A tyrosine near the end of the target chain lies within reach of all three binding loops of the nanobody studied here. The target is a putative bacterial glyoxalase/bleomycin resistance protein/dioxygenase. All structures and effects described come from computation, and none from experiment.

Target sequence: MTLQDVSHGMINWSELMTTDPARARAFYGELLGWTFEDYPSCGCQYAIVKVGERVIGGIMDMPPEALELGAPPNWGCYITVDDVDVTVDKAKALGAQAIIEPRNIPEVGRFAVIRDPQGAVISFISYGMVR

Starting nanobody: QVQLVESGGGLVQAGGSLRLSCGASGTILIIVSMGWYRQASGKQRELVASIDIRGETEYADSVKGRFTISRDNAKNTVYLQMNSLKPEDTAVYYCKANGAVGVHAGPYWGQGTQVTVSS

Structure prediction before any mutation:
């Protein structure tokens, strides 16, 4: 059995944010033979991406915050960290800027989004019960 | 996506003990928290105890000091040690897990296991 690895610094999830999830599923399904499973437990429109039985990531609509920032449709990932606030403070000291300041997501944990000094966008997350 | 398998329920005399277990299996979802809810006949389902991936716990006031929740993250398994059982602990006990991908979580529930405490 493969253990979930949520160690500090690990990439834990890949995700497409797109303006048309249905067309994205059709495109990648035809291109790569990907299959998709709806994730009904989240109460949102979210597609789990599979290669055979292996889950490799997700596809969702662009969130309003990303649209307001003018972000294009994109593939991104989440990096697990021990402490999102400390990580973001350190990132800023190293020349990054916060796109989304640390915030709690009920029943998930705490996350933030930064732009690194070269302009790449990355999400940080710490899993655990929060309010 | 996630299947929860409960065990350890049964009939026990007041003052006795039981240990419930619940294992989560499924895809590569991160199991952020696991716990136990109970529902007595004619009543609403209520939280008994929960524990998150970092070991933080929560207990209902009615079970504090008598019940202990623990978690084996390597097996995605949660245990509920129930000591000093009372007839009012009689209920169906349901395992719950919150599974997440990225920032998206949703609940998963077990089928329930009966605990009956006789006087």
């Amino acid at each position: 059995m493969t253990l979930q690895d949520v160690s500090h610094g690990m990439i834990n999830w890949s995700e497409l944010m797109t303006t048309d999830p249905a067309r994205a599923r059709a495109f990648y399904g035809e291109l790569l033979g990907w299959t998709f499973e709806d994730y009904p437990s989240c109460g949102c429109q979210y597609a789990i991406v599979k290669v055979g039985e292996r889950v490799i990531g997700g596809i969702m609509d662009m969130p309003p915050e990303a649209l307001e920032l003018g972000a294009p449709p994109n593939w991104g990932c989440y990096i697990t960290v021990d402490d999102v606030d400390v990580t973001v403070d350190k990132a800023k000291a190293l020349g990054a800027q916060a796109i989304i300041e640390p915030r709690n997501i009920p029943e998930v944990g705490r996350f933030a989004v930064i732009r690194d000094p070269q302009g790449a966008v990355i999400s940080f997350i710490s899993y655990g019960m929060v309010r | 996506q996630v299947q929860l398998v409960e065990s350890g329920g049964g009939l026990v005399q007041a003052g006795g003990s039981l240990r419930l277990s619940c294992g989560a299996s499924g895809t590569i979802l991160i199991i952020v928290s696991m716990g136990w809810y109970r529902q007595a006949s004619g009543k609403q389902r209520e939280l008994v105890a929960s524990i998150d991936i970092r070991g933080e716990t929560e207990y209902a006031d009615s079970v504090k000091g008598r019940f202990t929740i623990s978690r084996d993250n390597a097996k995605n398994t949660v245990y509920l040690q129930m000591n000093s059982l009372k007839p009012e602990d009689t209920a169906v006990y349901y395992c719950k897990a919150n599974g997440a991908v990225g920032v998206h979580a949703g609940p998963y529930w077990g089928q329930g296991t009966q605990v009956t405490v006789s006087s």

Residues are numbered sequentially along each chain, without an antibody numbering scheme. The tyrosine is the target's Tyr127, met by the binder's Ile30 and Val32 in CDR1, Ile53 and Arg54 in CDR2, and Ala100 and Gly102 in CDR3. Each candidate carries mutations in the binder and is compared with the parent sequence, the best design up to that point.

Assuming the binder acquires Ile53Met, Ala100Ile and Gly102Ile, the complex is predicted to be far less stable. All three original residues touch the target's Tyr127, the glycine through a backbone hydrogen bond. The candidate has no reliable binding pose, perhaps because of crowding around that ring, though no single mutation can be blamed.

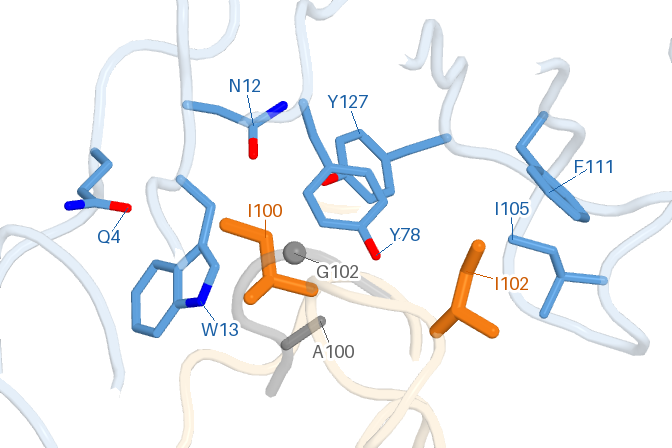
Ala100Ile and Gly102Ile near the target's Trp13, Tyr78 and Tyr127, with old side chains gray, new ones orange and target residues blue. Dashes in these pictures mark polar contacts in a single prediction; the description keeps to bonds found in a majority of the models.

Ser33Ile improves predicted binding. This CDR1 serine rests against the target's Met129; isoleucine keeps that contact and also reaches Glu107, plausibly offering the methionine a better nonpolar partner. Elsewhere, the binder's Gln1 and Thr27 gain hydrogen bonds to the target's Glu37, while its His104 loses one to Glu15. This candidate becomes the parent sequence.

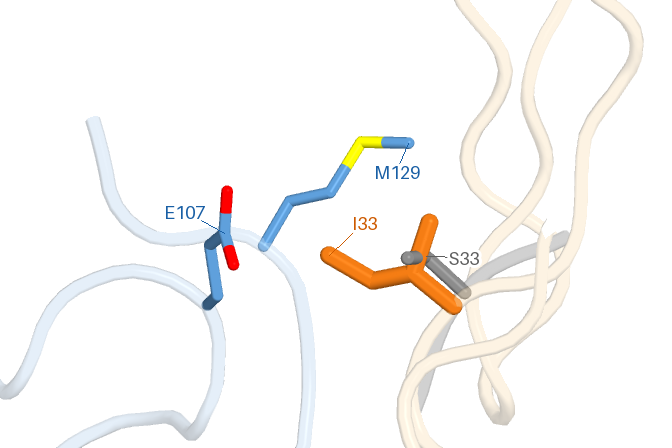
Ser33Ile beside the target's Glu107 and Met129.

With Val32Tyr, the binder is expected to grip the target far worse. Valine fits against the target's Val108, Tyr127 and Gly128, whereas the tyrosine variant cannot be placed with confidence. The space probably cannot take an aromatic ring.

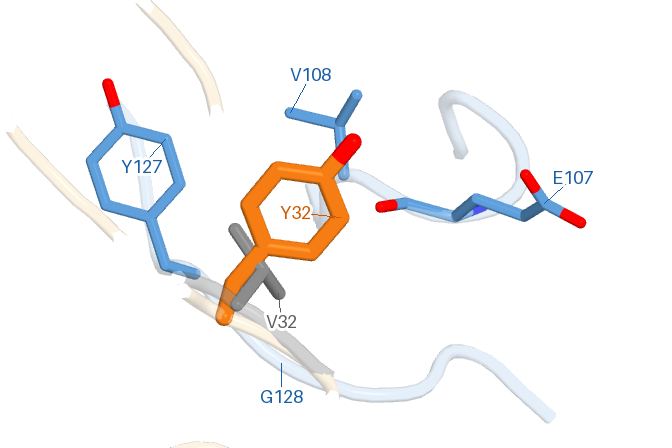
Val32Tyr laid onto the parent's pose, near the target's Val108, Tyr127 and Gly128.

If the binder takes on Thr27Ile, Ile53Val and Gly102Val, the modelled complex is far less stable. Position 27 loses its hydrogen bond to the target's Glu37, while Val53 preserves the contacts with Val6 and Tyr127. Val102 touches the target's Trp13 and Tyr78 but gives up the backbone hydrogen bond to Tyr127. The new nonpolar contacts may not repay the lost polar ones.

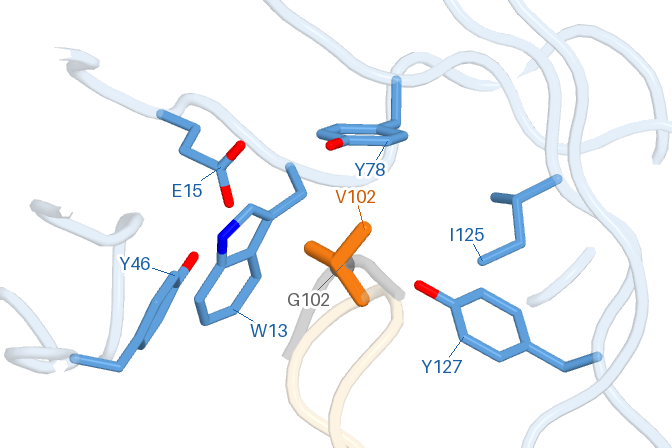
Gly102Val among the target's Trp13, Tyr78 and Tyr127.

Val32Thr, Arg54Asn and Lys96Asp together greatly weaken predicted binding, and no dependable pose emerges. In the parent, Arg54 hydrogen-bonds to the target's Ser126 and Tyr127 backbone, and Lys96 of CDR3 forms a salt bridge with its Glu107. Asparagine is shorter than arginine, aspartate reverses the lysine's charge, and threonine puts a hydroxyl in a nonpolar spot. Any of these could contribute.

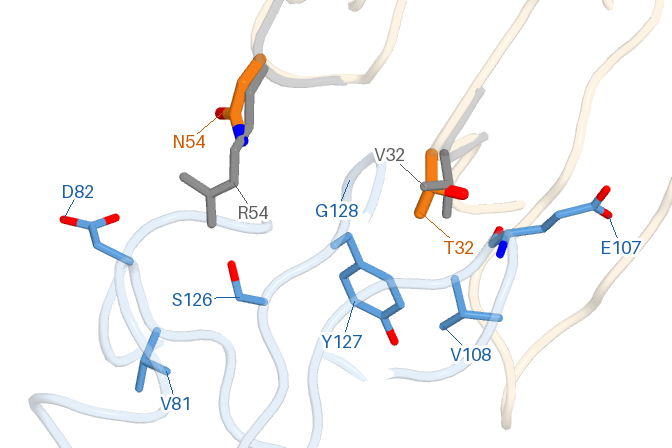
Arg54Asn and Val32Thr laid onto the parent's pose, near the target's Val108, Ser126 and Tyr127.

With Thr27Tyr, the computed grip is worse. Tyrosine retains the hydrogen bond to the target's Glu37, adds one to Lys50 and touches Val55. However, the binder's Leu29 leaves the target's Ile48, and its Gly106 and Tyr108 leave Tyr39. The local gain seems to be paid for elsewhere.

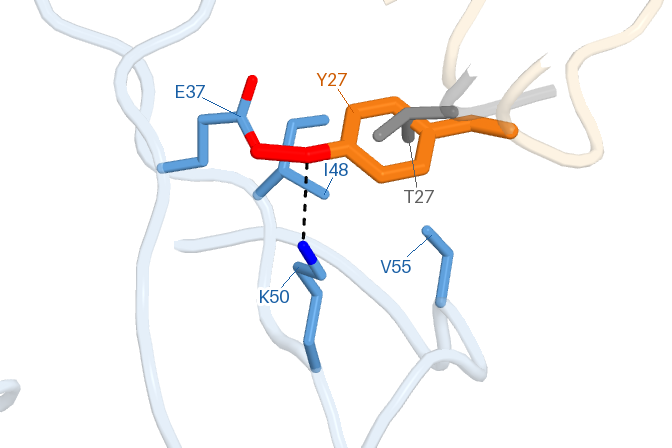
Thr27Tyr near the target's Glu37, Lys50 and Val55.

Given Asp52Gln, Glu56Gln and Gly106Ala, the complex is expected to be less stable. In CDR2, Gln52 reproduces the aspartate's contacts with the target's Gly128 and Met129, but neutral Gln56 forfeits a salt bridge to Arg131. In CDR3, Ala106 only grazes the target's Tyr39, where glycine made a backbone hydrogen bond. The lost charge pair is one possible cause.

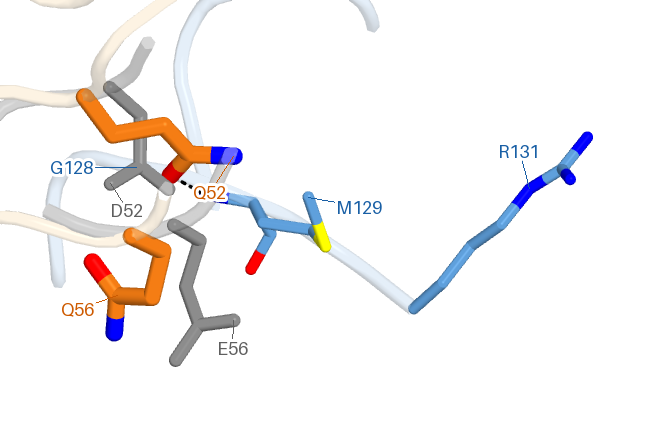
Asp52Gln and Glu56Gln near the target's Gly128, Met129 and Arg131.

Ile30Ser, Glu58Pro and Tyr108Ser sharply weaken modelled binding, leaving the pose uncertain. The parent's Ile30 lies against the target's Gln4, Val6, Asn12 and Tyr127, its Tyr108 leans on Tyr39, and its Glu58 only skims Met129. The serines remove much contact surface, and proline may disturb the backbone.

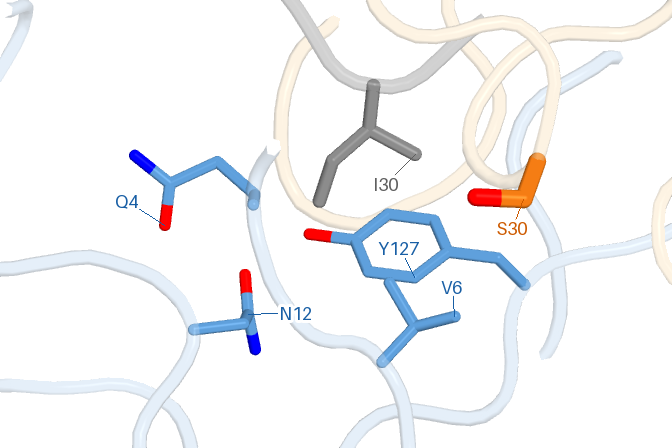
Ile30Ser laid onto the parent's pose, near the target's Gln4, Val6, Asn12 and Tyr127.

Carrying Thr27Asn, Val32Met and Pro107Lys, the binder is predicted to hold the target far worse, with no trustworthy pose. The replaced proline hardly meets the target's Ser41, whereas the threonine bonds to Glu37 and the valine sits against Tyr127. Methionine may be too long for the valine's niche, but the effects cannot be separated.

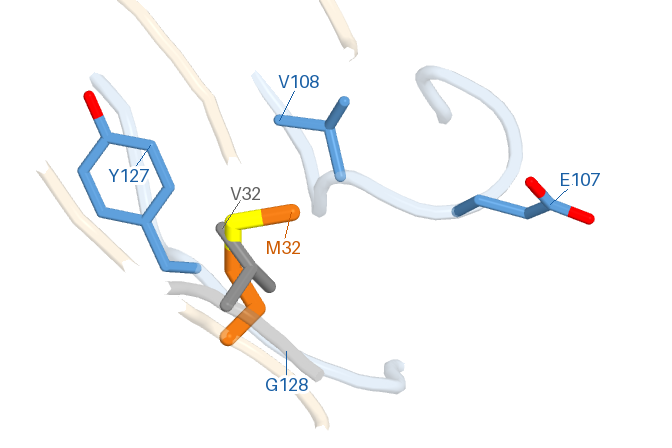
Val32Met near the target's Val108, Tyr127 and Gly128.

Should the binder acquire Thr27Lys, Val32Ala and Val101Ile, the computed complex is far less stable and its arrangement unresolved. Val101 of CDR3 normally nestles among the target's Trp13, Tyr39, Tyr46 and Ile48. Isoleucine might overfill that pocket, alanine might underfill the niche at position 32, and lysine replaces the threonine bonded to the target's Glu37.

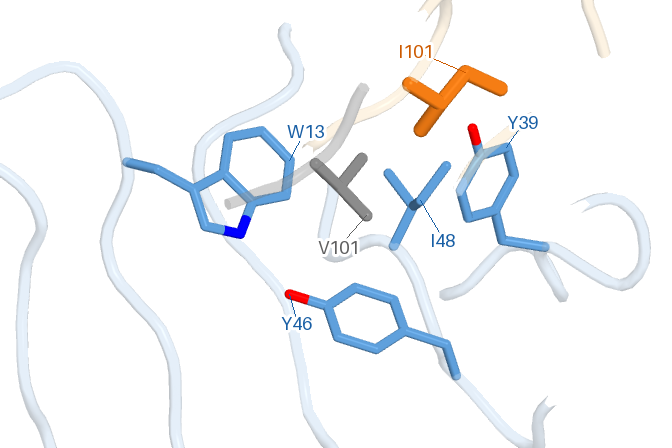
Val101Ile laid onto the parent's pose, among the target's Trp13, Tyr39, Tyr46 and Ile48.

Lys96Ala severely weakens predicted binding. Alanine cannot form the salt bridge to the target's Glu107, and this mutation alone leaves the binder without a convincing pose. Together with the earlier aspartate variant, it suggests that a positive charge here helps anchor the complex.

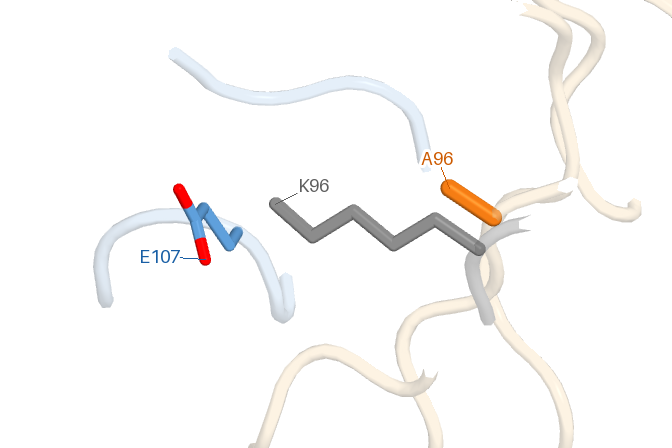
Lys96Ala opposite the target's Glu107.

With Val101Asn, the expected grip is far worse. Asparagine stays against the target's Trp13, Tyr39 and Ile48, even hydrogen-bonding to Tyr39, but loses Tyr46. The binder's Thr27 also loses its bond to the target's Glu37. Burying an amide in this largely aromatic pocket probably costs more than the new bond returns.

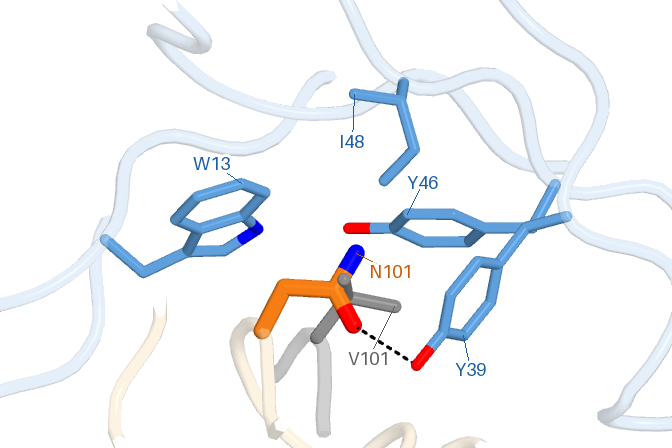
Val101Asn among the target's Trp13, Tyr39, Tyr46 and Ile48.

Assuming the binder acquires Arg54Asn, Gly102Ser and Pro107Ile, the complex is predicted to be much less stable. No credible pose remains to explain why. The proline is peripheral, but the arginine and glycine both hydrogen-bond to the target's Tyr127 in the parent. Even a small side chain may be unwelcome at position 102, although it is never changed alone.

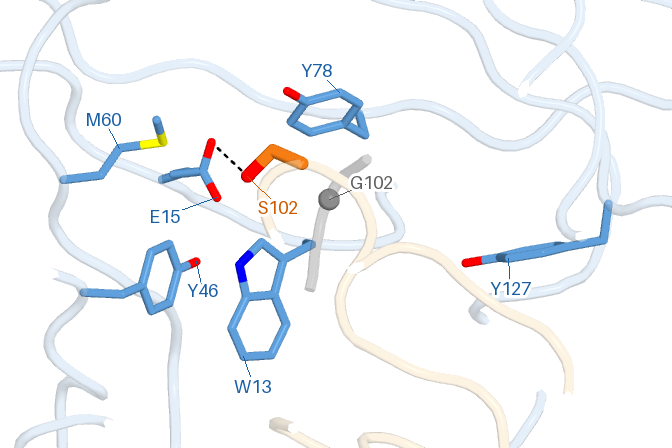
Gly102Ser near the target's Trp13, Tyr78 and Tyr127.

Thr27Gly, Ile28Asp and Val103Phe weaken computed binding. Gly27 abandons the target's Glu37, while Asp28 trades a contact with Met1 for hydrogen bonds to Thr2, Gln4 and Val55. In CDR3, Phe103 keeps the valine's contacts with the target's Tyr78 and Ile105 but exchanges Phe111 for Met60. The ring may fit that pocket less well, though its share of the loss is unknown.

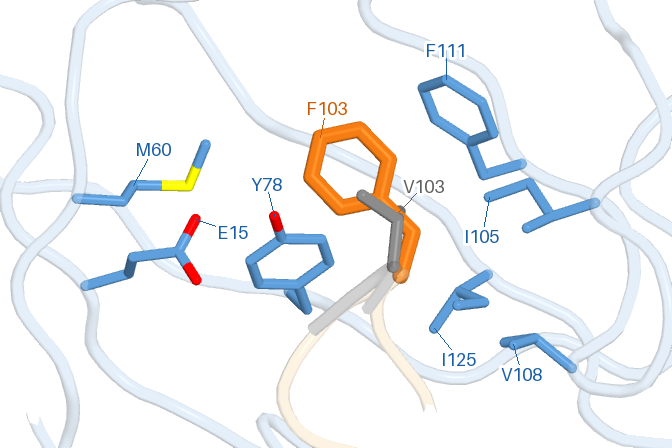
Val103Phe near the target's Met60, Tyr78, Ile105 and Phe111.

With Leu29Asn, Gly106Ala and Pro107Leu, the binder is predicted to grip the target better. Position 29 moves from the target's Tyr39 and Ile48 to Met1 and Trp13. Ala106 replaces a backbone hydrogen bond with nonpolar contact against the target's Tyr39 and Pro40, and Leu107 reaches its Glu107. Closer CDR3 packing may explain the gain, but Gly106Ala also appeared in a weaker candidate, so context matters. All three mutations enter the parent sequence.

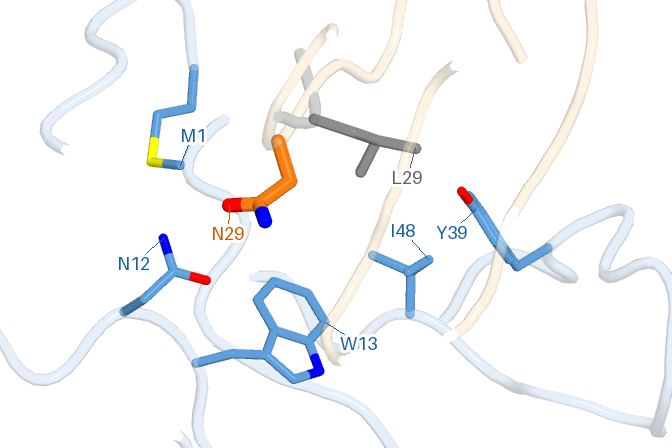
Leu29Asn near the target's Met1, Trp13, Tyr39 and Ile48.

If Ile28Met, Arg54Ile and Gly99Arg are introduced, the modelled complex is less stable. Position 28 remains marginal, and Arg99 in CDR3 gains a salt bridge to the target's Glu37. Ile54, however, loses the arginine's salt bridge to the target's Asp82 and its hydrogen bonds to the Val81 and Tyr127 backbones. The binder's Gly102 also lets go of Tyr127. These losses appear to outweigh the new charge pair.

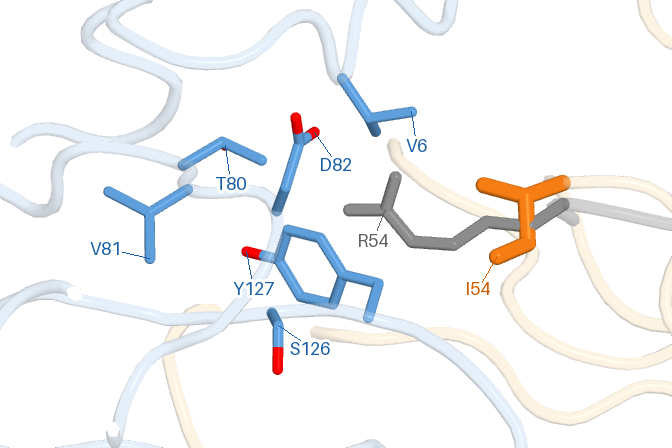
Arg54Ile near the target's Val81, Asp82 and Tyr127.

Asn98Ser, Val103Ile and Ala105Pro, all in CDR3, improve predicted binding. Ser98 keeps the hydrogen bond to the backbone of the target's Glu107 but drops the one to its side chain. Ile103 meets the same Tyr78, Ile105 and Phe111 as valine did, perhaps filling the pocket more fully. Pro105 settles against the target's Val108, which alanine only brushed, and may stiffen the loop. The binder's Ile28 and Asn29 now engage the target's Tyr39, while its Gln1 and Thr27 release Glu37. The three mutations are kept as a group.

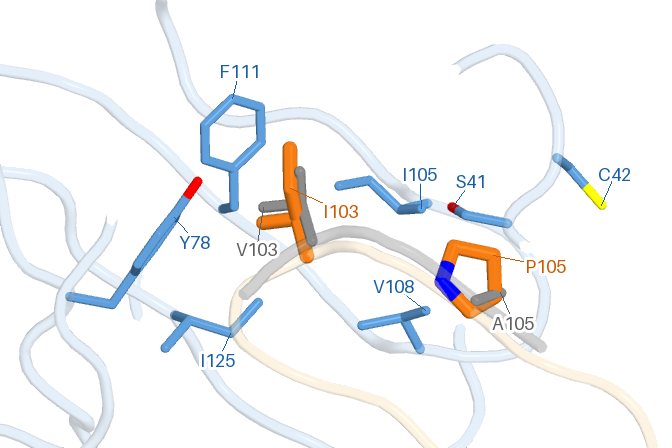
Val103Ile and Ala105Pro near the target's Tyr78, Ile105, Val108 and Phe111.

This last candidate is the best overall, with a confidently modelled interface and far better predicted binding than the starting nanobody. It carries Leu29Asn, Ser33Ile, Asn98Ser, Val103Ile, Ala105Pro, Gly106Ala and Pro107Leu.

Final nanobody: QVQLVESGGGLVQAGGSLRLSCGASGTINIIVIMGWYRQASGKQRELVASIDIRGETEYADSVKGRFTISRDNAKNTVYLQMNSLKPEDTAVYYCKASGAVGIHPALYWGQGTQVTVSS

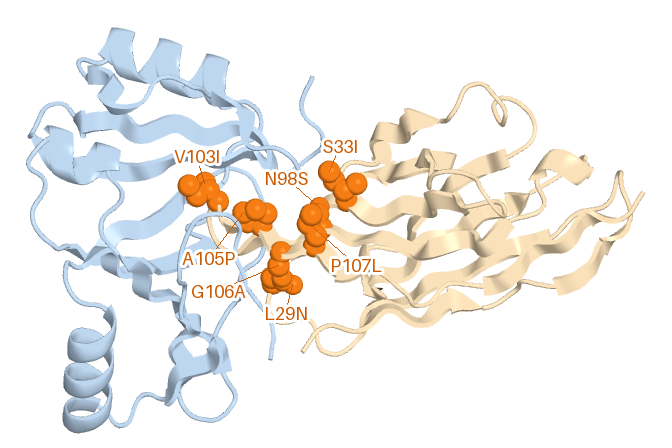
The final complex, with the target pale blue, the binder pale orange and side chains that differ from the start as orange spheres.

The predictions favor a binder that surrounds the target's Tyr127 with Ile30, Val32, Ile53, Ala100 and a glycine at 102, and that fills the neighboring pockets with aliphatic side chains: Val101 against the target's Trp13, Tyr39, Tyr46 and Ile48, Ile103 against Tyr78, Ile105 and Phe111, and Ile33 against Met129. They also favor long, positive side chains, with Lys96 facing the target's Glu107 and Arg54 reaching the stretches around Asp82 and Ser126. The binder's positions 105 to 107 accept added nonpolar contact, at least in combination.

Single mutations argue most directly against an aromatic ring at the binder's position 32 or 27, an amide at 101 and loss of the charge at 96. Replacing Gly102 or Arg54 also looks unfavorable, though that evidence comes only from combined mutations. On this target, extra hydrogen bonds are not expected to help when they displace well-fitted nonpolar contacts.